# Tuning a nanobody against an MGMT family protein

The target is an MGMT family protein from Glycomycetaceae.

Target sequence: MQEHEWSEQVEEVLNRLPEGTWTSYGELAELVGTGPRQVARFLAQGYGVANAFRVLRSNGTVSDGFRWSNPTYPDVHDALRCAGIRLSTNRVADSAQRLDAEELRELLKPDFEAHS

Starting nanobody, numbered sequentially along the chain: QVQLVESGGGLVQTGGSLRLSCAASGRTSSIDVMGWFRQAPGKEREFVSSINLKWNLRFYANSVKGRFTISRDNAKNTVYLQMNSLKAEDTAVYYCAAVEGGPIRLRSPEEADYWGQGTQVTVSS

Modelled complex:
Amino acid sequence: MQEHEWSEQVEEVLNRLPEGTWTSYGELAELVGTGPRQVARFLAQGYGVANAFRVLRSNGTVSDGFRWSNPTYPDVHDALRCAGIRLSTNRVADSAQRLDAEELRELLKPDFEAHS
Amino acid sequence: QVQLVESGGGLVQTGGSLRLSCAASGRTSSIDVMGWFRQAPGKEREFVSSINLKWNLRFYANSVKGRFTISRDNAKNTVYLQMNSLKAEDTAVYYCAAVEGGPIRLRSPEEADYWGQGTQVTVSS
Repeated sequence: MQEHEWSEQVEEVLNRLPEGTWTSYGELAELVGTGPRQVARFLAQGYGVANAFRVLRSNGTVSDGFRWSNPTYPDVHDALRCAGIRLSTNRVADSAQRLDAEELRELLKPDFEAHS
Repeated sequence: QVQLVESGGGLVQTGGSLRLSCAASGRTSSIDVMGWFRQAPGKEREFVSSINLKWNLRFYANSVKGRFTISRDNAKNTVYLQMNSLKAEDTAVYYCAAVEGGPIRLRSPEEADYWGQGTQVTVSS
């Protein structure tokens, strides 16, 4: 899949993330047929990709390279909690809330019911 | 407070099809996930399929992908399992399960809040 095509899939699936869910760079990469570093680079470019802050390392931690596109936004861990993601005392997101690549693919199906 | 009643089980030949139904009654408005597990003699109860009723997200065990389809009616009180291309390995008691508000999916028996009584599916050669 060409970078242009897979980046659109990444944007679409992140736009559809159910409340209280997160995913990893690796799971997105598996979904679209690219590498985790390519996904991370795409998201770091900061072109207003919805829910990019809900893309974490596979162990549930925020990437060291994570940056908000708007520097006035709150601490990313506070934003994760506001999105309904449970964090441990060590700021690790609950693995039960992580969507894997097969679960992400379900978000792209035409009968997916997005809710706010 | 929620009751689950399975139906549609029976005897079918290899390669055949069956459609299981699970009707939920009682205080069903809090049910977010419904699903199917099965238990063959001498085995532990295993995940087959689930559907998140809020998001219409469907999940399947690898052993049934492409052959089984979970769906629901518009009233949201009944879910179905369409089982095609049945194999001897599919012989089991099939149980409906439901979860009140919580995780996006149901994949282990420990997560279920409610269980049906089960319906027997037997696949003969």

Every structure and outcome here is computed, with binding judged by a predicted score for the interface rather than by experiment.

## 1. What does p.Arg58Ser do in CDR2?

The nanobody's Arg58 forms a salt bridge with target Asp111 and a backbone hydrogen bond to target Glu106. With serine there, the mutant is far inferior to the starting design by the score. No reliable pose emerges, perhaps because serine is too short to engage this acidic patch.

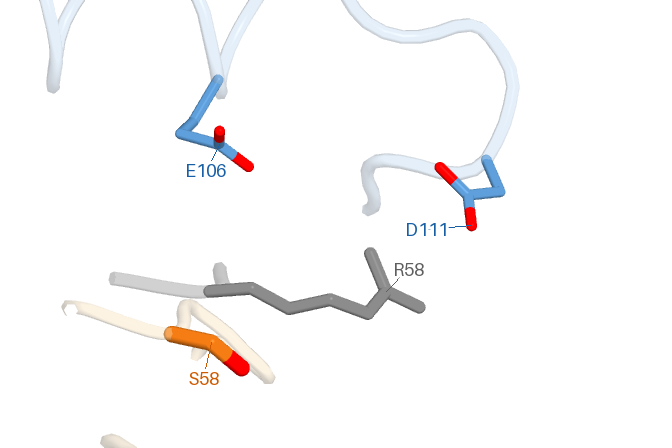
The p.Arg58Ser substitution beside target Glu106 and Asp111, with the old side chain gray, the new one orange and target residues blue. The close-ups each come from a single predicted structure, whose polar contacts are dashed; a bond that most other predictions lack is treated as absent in the text.

## 2. How does p.Ile104Val fare in CDR3?

Binder Ile104 rests against Pro18 in a target loop. By the score, valine is inferior, and the complex cannot be placed with confidence. Removing a single carbon may loosen a hydrophobic fit that this pose relies on.

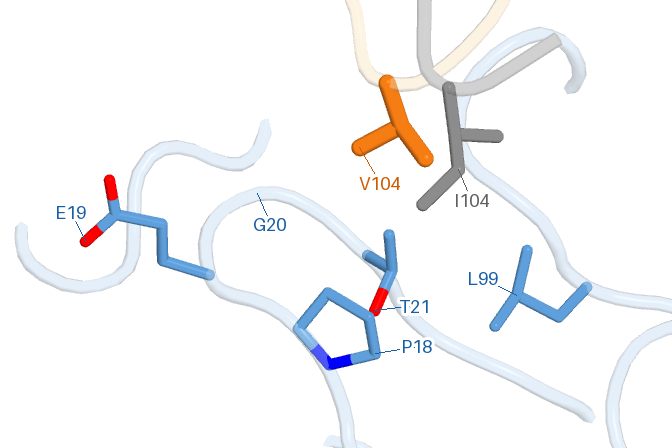
The p.Ile104Val substitution near target Pro18, Thr21 and Leu99.

## 3. What about p.Arg58His?

Histidine replaces the binder arginine that links to target Glu106 and Asp111. This mutant is superior by the score and becomes the current lead.

His58 keeps the backbone hydrogen bond to Glu106, adds a second hydrogen bond and packs against that residue. The Asp111 salt bridge goes, as does a backbone bond between binder Trp55 and target Glu113. Closer engagement of the helical Glu106 seems to outweigh both losses.

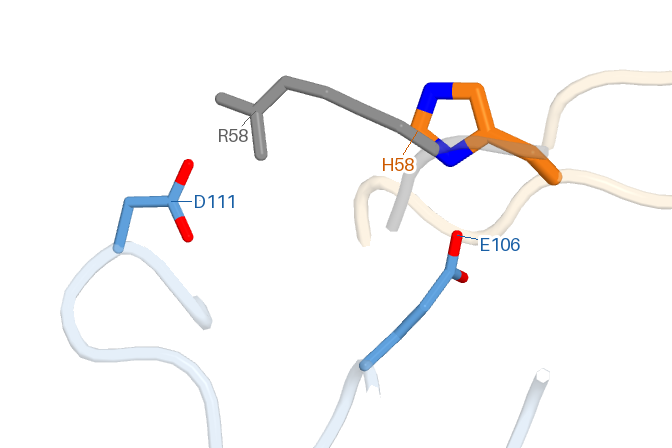
The p.Arg58His substitution with target Glu106 and Asp111.

## 4. What happens with p.Ile104Ser?

In the current lead, binder Ile104 leans on target Thr21. The score rates serine far inferior, and the prediction settles on no dependable pose. A small polar side chain probably cannot supply the packing used in this arrangement.

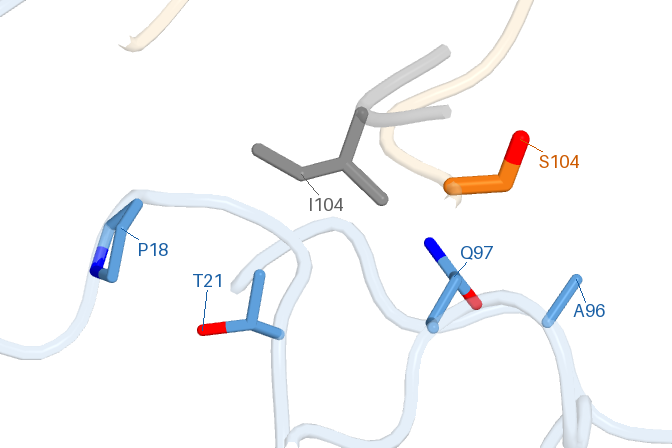
The p.Ile104Ser substitution near target Pro18 and Thr21.

## 5. How does p.Ile104Phe compare?

The same binder isoleucine, against target Thr21, now becomes an aromatic residue. This mutant is also far inferior by the score, with an uncertain binding mode. Phenylalanine is just as nonpolar, so shape may matter as much as hydrophobicity here.

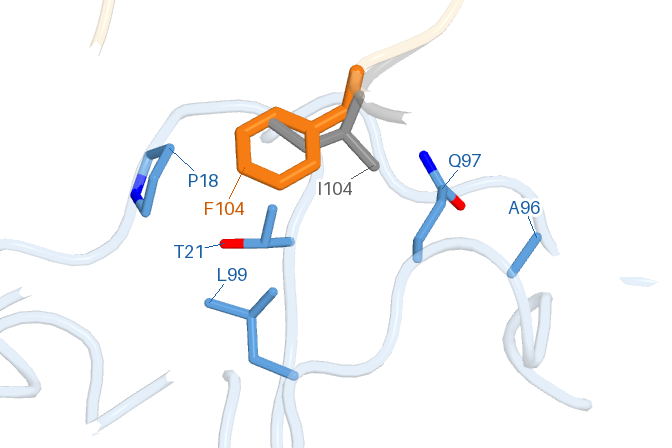
The p.Ile104Phe substitution among target Pro18, Thr21 and Leu99.

## 6. What does p.Arg107Val change?

Arg107, in the binder's CDR3, packs against Ala96 on a target helix. Valine proves superior by the score, so the current lead now carries His58 and Val107.

Val107 touches the same alanine, and the contacts alone do not explain the gain. A compact nonpolar group may simply suit alanine better than a long, charged one does.

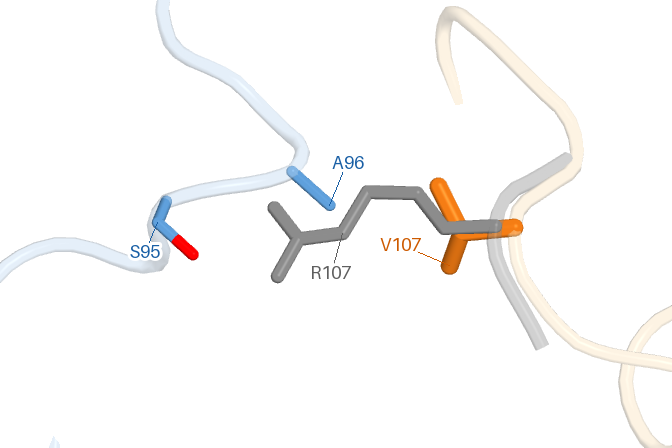
The p.Arg107Val substitution beside target Ser95 and Ala96.

## 7. Where does p.Pro103Gln lead?

The binder's Pro103, in CDR3, has no consistent contact with the target. Replacing it gives a mutant that is inferior by the score. Glutamine only grazes target Arg86, and proline's rigidity may have been helping to shape the loop.

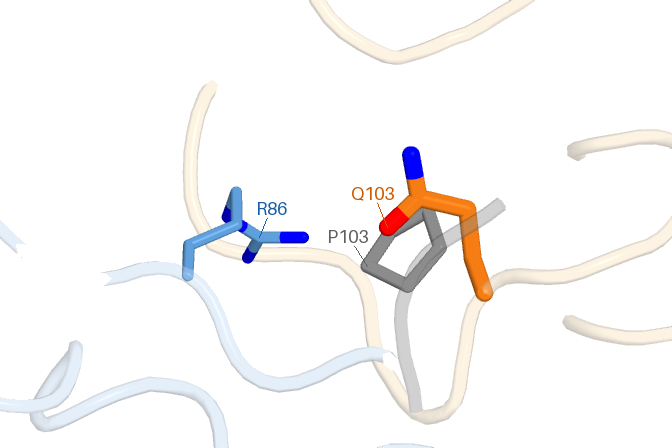
The p.Pro103Gln substitution near target Arg86.

## 8. What comes of p.Leu57Ile?

Binder Leu57, in CDR2, lies against Glu106 and Leu107 on a target helix. Its isomer is inferior by the score.

Ile57 keeps both partners. Elsewhere, binder Lys65 gains a salt bridge to target Glu102, and binder Arg105 bonds to target Glu103 and the Arg98 backbone, while binder Val107 leaves target Ala96. These changes do not readily explain the decline, though branching nearer the backbone may fit less comfortably.

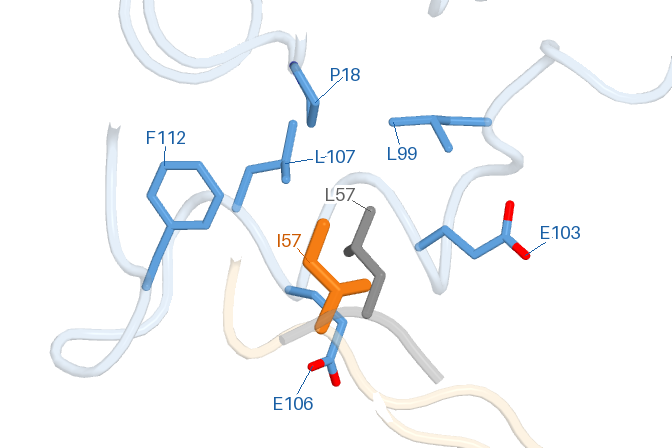
The p.Leu57Ile substitution near target Glu103, Glu106 and Leu107.

## 9. How does p.Ile104Ser behave alongside Val107?

Binder Ile104 now touches both Pro18 and Thr21 of the target. By the score, serine is again far inferior, and no convincing pose appears. Val107 evidently does not make up for the missing packing.

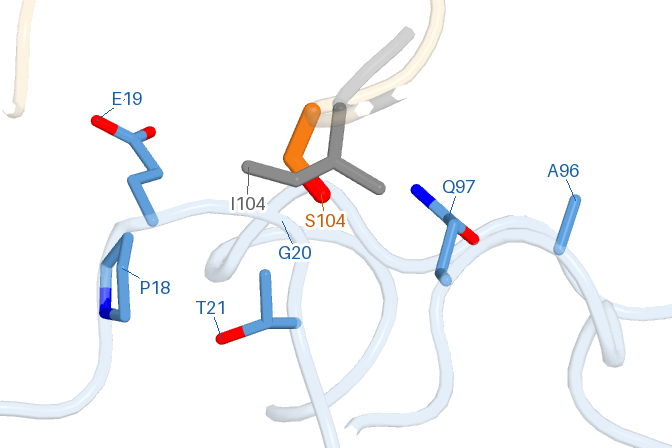
The p.Ile104Ser substitution by the target loop from Pro18 to Thr21.

## 10. What does p.Phe59Ile/p.Ile104Phe do?

The binder's Phe59, in CDR2, packs against target Leu99 and Glu103, while its Ile104 meets target Pro18 and Thr21. The pair is far inferior by the score and yields no trustworthy complex. Phe104 already fared poorly alone, so this says little about Ile59.

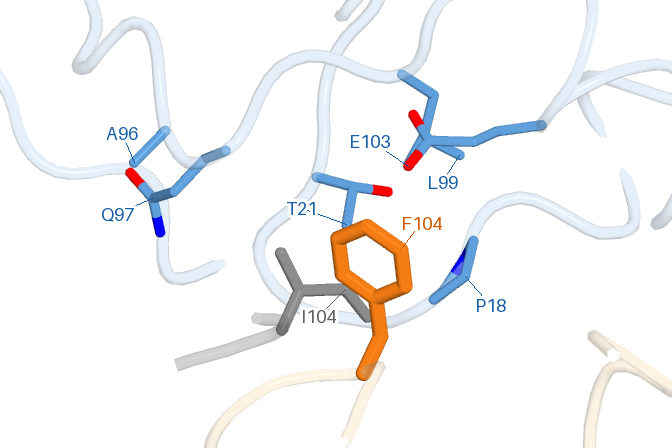
The p.Ile104Phe substitution, with target Pro18, Thr21, Leu99 and Glu103.

## 11. How does p.Trp55Ile/p.Phe59Asn fare?

Two CDR2 aromatics change: Trp55, which touches target Pro18, and Phe59, which touches target Leu99 and Glu103. The result is inferior by the score.

The pose shifts, with Ile55 still on Pro18 and Asn59 hydrogen bonding to Glu103. Binder Leu57 trades target Leu107 for Glu103, and binder His58 and Lys65 add contacts with target Glu106 and Glu102, respectively. However, binder Ile104 and Val107 lose their packing on target Pro18 and Ala96. Reduced nonpolar contact may be the cost, but neither substitution can be singled out.

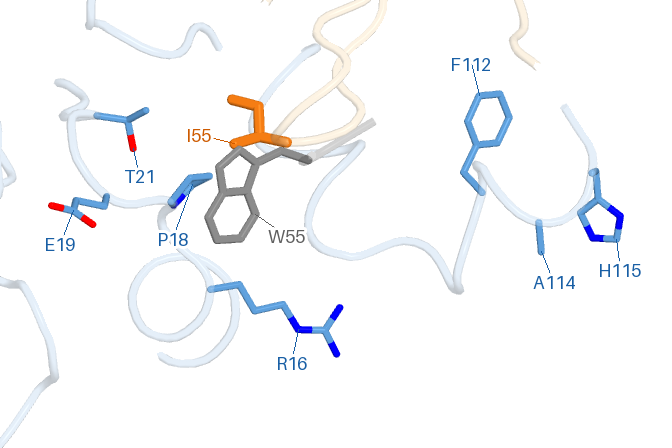
The p.Trp55Ile substitution near target Pro18, Thr21 and Phe112.

## 12. What follows from p.Trp55Lys/p.His58Glu?

Binder Trp55 sits on target Pro18, and binder His58 makes hydrogen bonds to target Glu106. The score ranks this mutant far inferior, and its placement is unresolved. Glu58 could repel Glu106, and lysine is a poor stand-in for a broad ring, so either might be responsible.

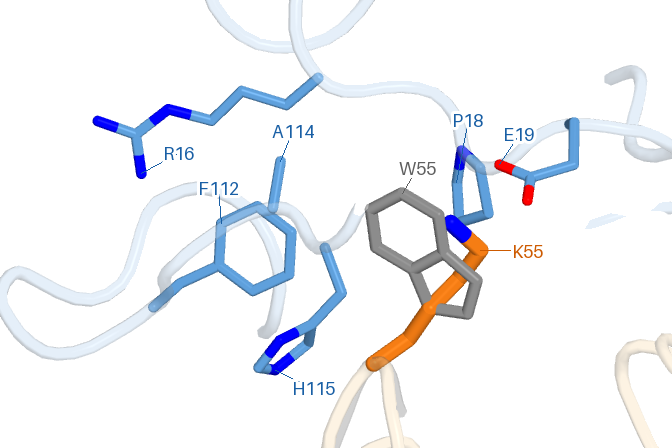
The p.Trp55Lys substitution, laid onto the earlier design's pose, near target Pro18, Glu19 and Phe112.

## 13. What about p.Phe59Tyr/p.Ile104Glu?

This adds a hydroxyl to the binder ring facing target Leu99 and Glu103, and puts an acid where isoleucine meets target Pro18 and Thr21. The combination is far inferior by the score, with no credible pose. A charge at that largely nonpolar contact could be costly, although this mutant cannot separate the two effects.

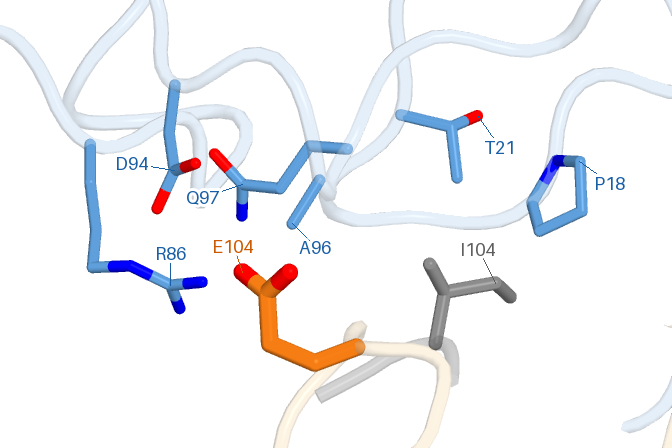
The p.Ile104Glu substitution, laid onto the earlier design's pose, near target Pro18, Thr21 and Asp94.

## 14. And p.Phe59Tyr/p.Ile104Ser?

Again the binder gives up Phe59, against target Leu99 and Glu103, and Ile104, against target Pro18 and Thr21. This mutant is superior by the score, and both substitutions join the current lead.

The nanobody shifts its pose. Tyr59 packs against Glu103 and hydrogen bonds to it, while Ser104 makes no lasting contact. Binder Trp55 spreads onto target Thr21 and Leu99, and binder Asn56 bonds to the target's Glu113 backbone. Binder Leu57 lets go of target Leu107, and binder Val107 of target Ala96.

Mutant 9 differs only in keeping Phe59, so tyrosine makes the difference when serine is at 104. It may support a pose in which Trp55 takes over isoleucine's packing. Tyr59 is never tested alone, and it does not rescue Glu104.

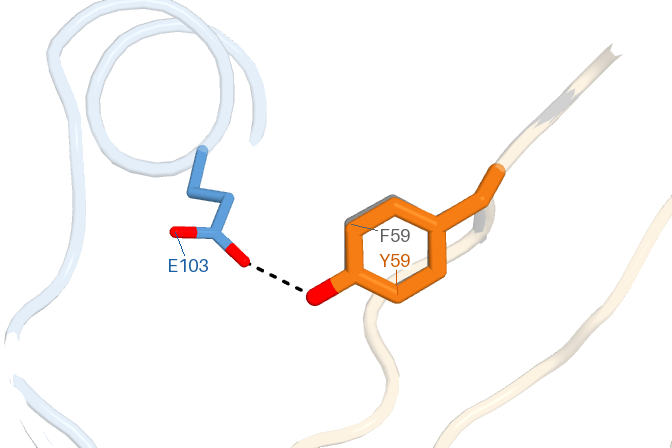
The p.Phe59Tyr substitution beside target Glu103, with the preceding binder laid onto this mutant's pose.

## 15. What does p.Leu57Ile/p.Arg105Asp bring?

Binder Leu57 now packs against target Leu99, Glu103 and Glu106. Arg105, in CDR3, forms a salt bridge with that Glu103 and hydrogen bonds to the target backbone at Ala96 and Arg98. By the score, the mutant is far inferior, and no firm pose is found. Aspartate cannot donate those bonds and would face a like charge, but Ile57, unfavorable earlier, may contribute too.

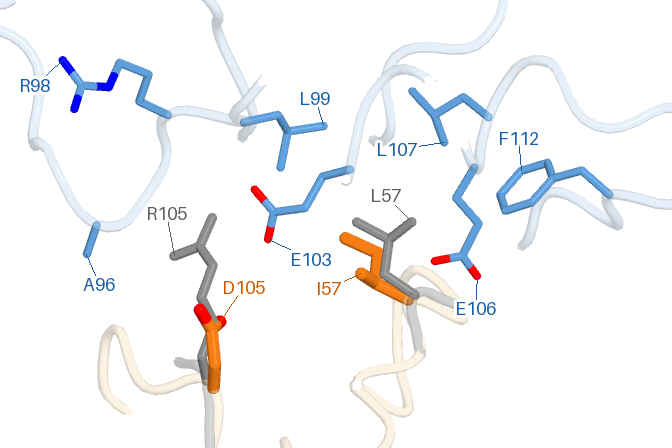
The p.Leu57Ile/p.Arg105Asp pair, laid onto the earlier design's pose, near target Ala96, Arg98, Glu103 and Glu106.

## 16. How does p.Leu57Pro/p.Arg105Tyr compare?

The same binder residues change: the leucine on target Leu99, Glu103 and Glu106, and the arginine bonded to target Ala96, Arg98 and Glu103. This pair comes out far inferior by the score, leaving the binding mode unclear. Proline may distort CDR2, and tyrosine cannot form the salt bridge; either could account for it.

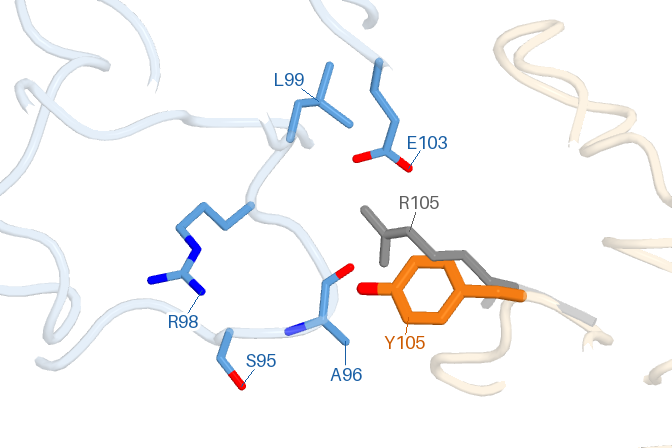
The p.Arg105Tyr substitution, laid onto the earlier design's pose, near target Ala96, Arg98 and Glu103.

## 17. What happens with p.Leu57Tyr/p.His58Tyr?

Both binder residues contact target Glu106: His58 through hydrogen bonds, and Leu57 through packing that extends to target Leu99 and Glu103. Twin tyrosines are far inferior by the score and produce no reliable pose. Together, the larger side chains may crowd the helix.

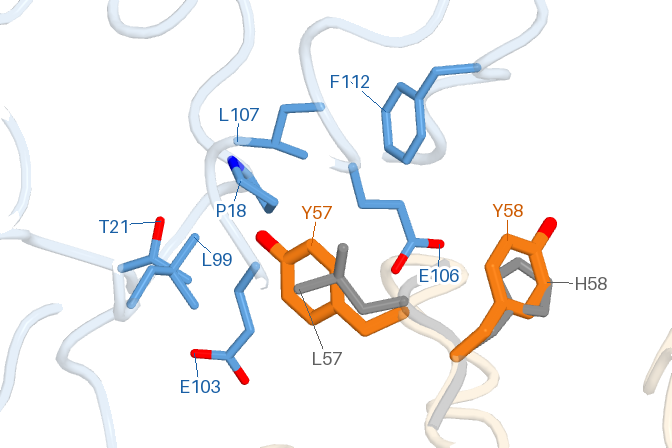
The p.Leu57Tyr/p.His58Tyr pair, laid onto the earlier design's pose, near target Leu99, Glu103 and Glu106.

## What the predictions favor

The best design is mutant 14, carrying p.Arg58His/p.Phe59Tyr/p.Ile104Ser/p.Arg107Val. It is far superior to the start by the score, and its interface is predicted with confidence.

Final sequence: QVQLVESGGGLVQTGGSLRLSCAASGRTSSIDVMGWFRQAPGKEREFVSSINLKWNLHYYANSVKGRFTISRDNAKNTVYLQMNSLKAEDTAVYYCAAVEGGPSRLVSPEEADYWGQGTQVTVSS

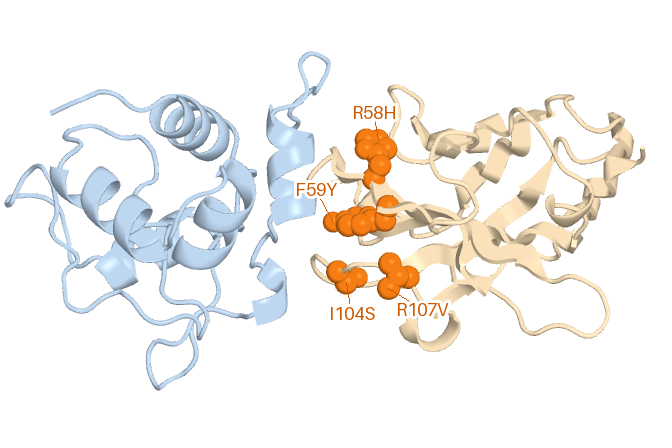
The final complex, with the target pale blue, the binder pale orange and side chains that differ from the start shown as orange spheres.

The predictions favor hydrogen bond donors facing the target's two helical glutamates. Binder His58 serves Glu106, while Tyr59 and the positively charged Arg105 serve Glu103. Arg105 also reaches the target backbone at Ala96 and Arg98.

Around these bonds, the modelled interface relies on packing. The broad ring of binder Trp55 covers target Pro18, Thr21 and Leu99, and binder Leu57 lies along target Leu99, Glu103 and Glu106. Binder Asn56 touches target Phe112 and bonds to the Glu113 backbone. In CDR3, proline is preferred to glutamine at 103, and valine to arginine at 107. Binder position 104 depends on context, favoring isoleucine with Phe59 but accepting serine with Tyr59.

The predictions argue against serine at binder position 58, isoleucine at 57 and phenylalanine at 104. On the weaker evidence of paired substitutions, they also discourage acids at 58, 104 or 105, proline at 57, tyrosines at both 57 and 58, and giving up Trp55 or Arg105.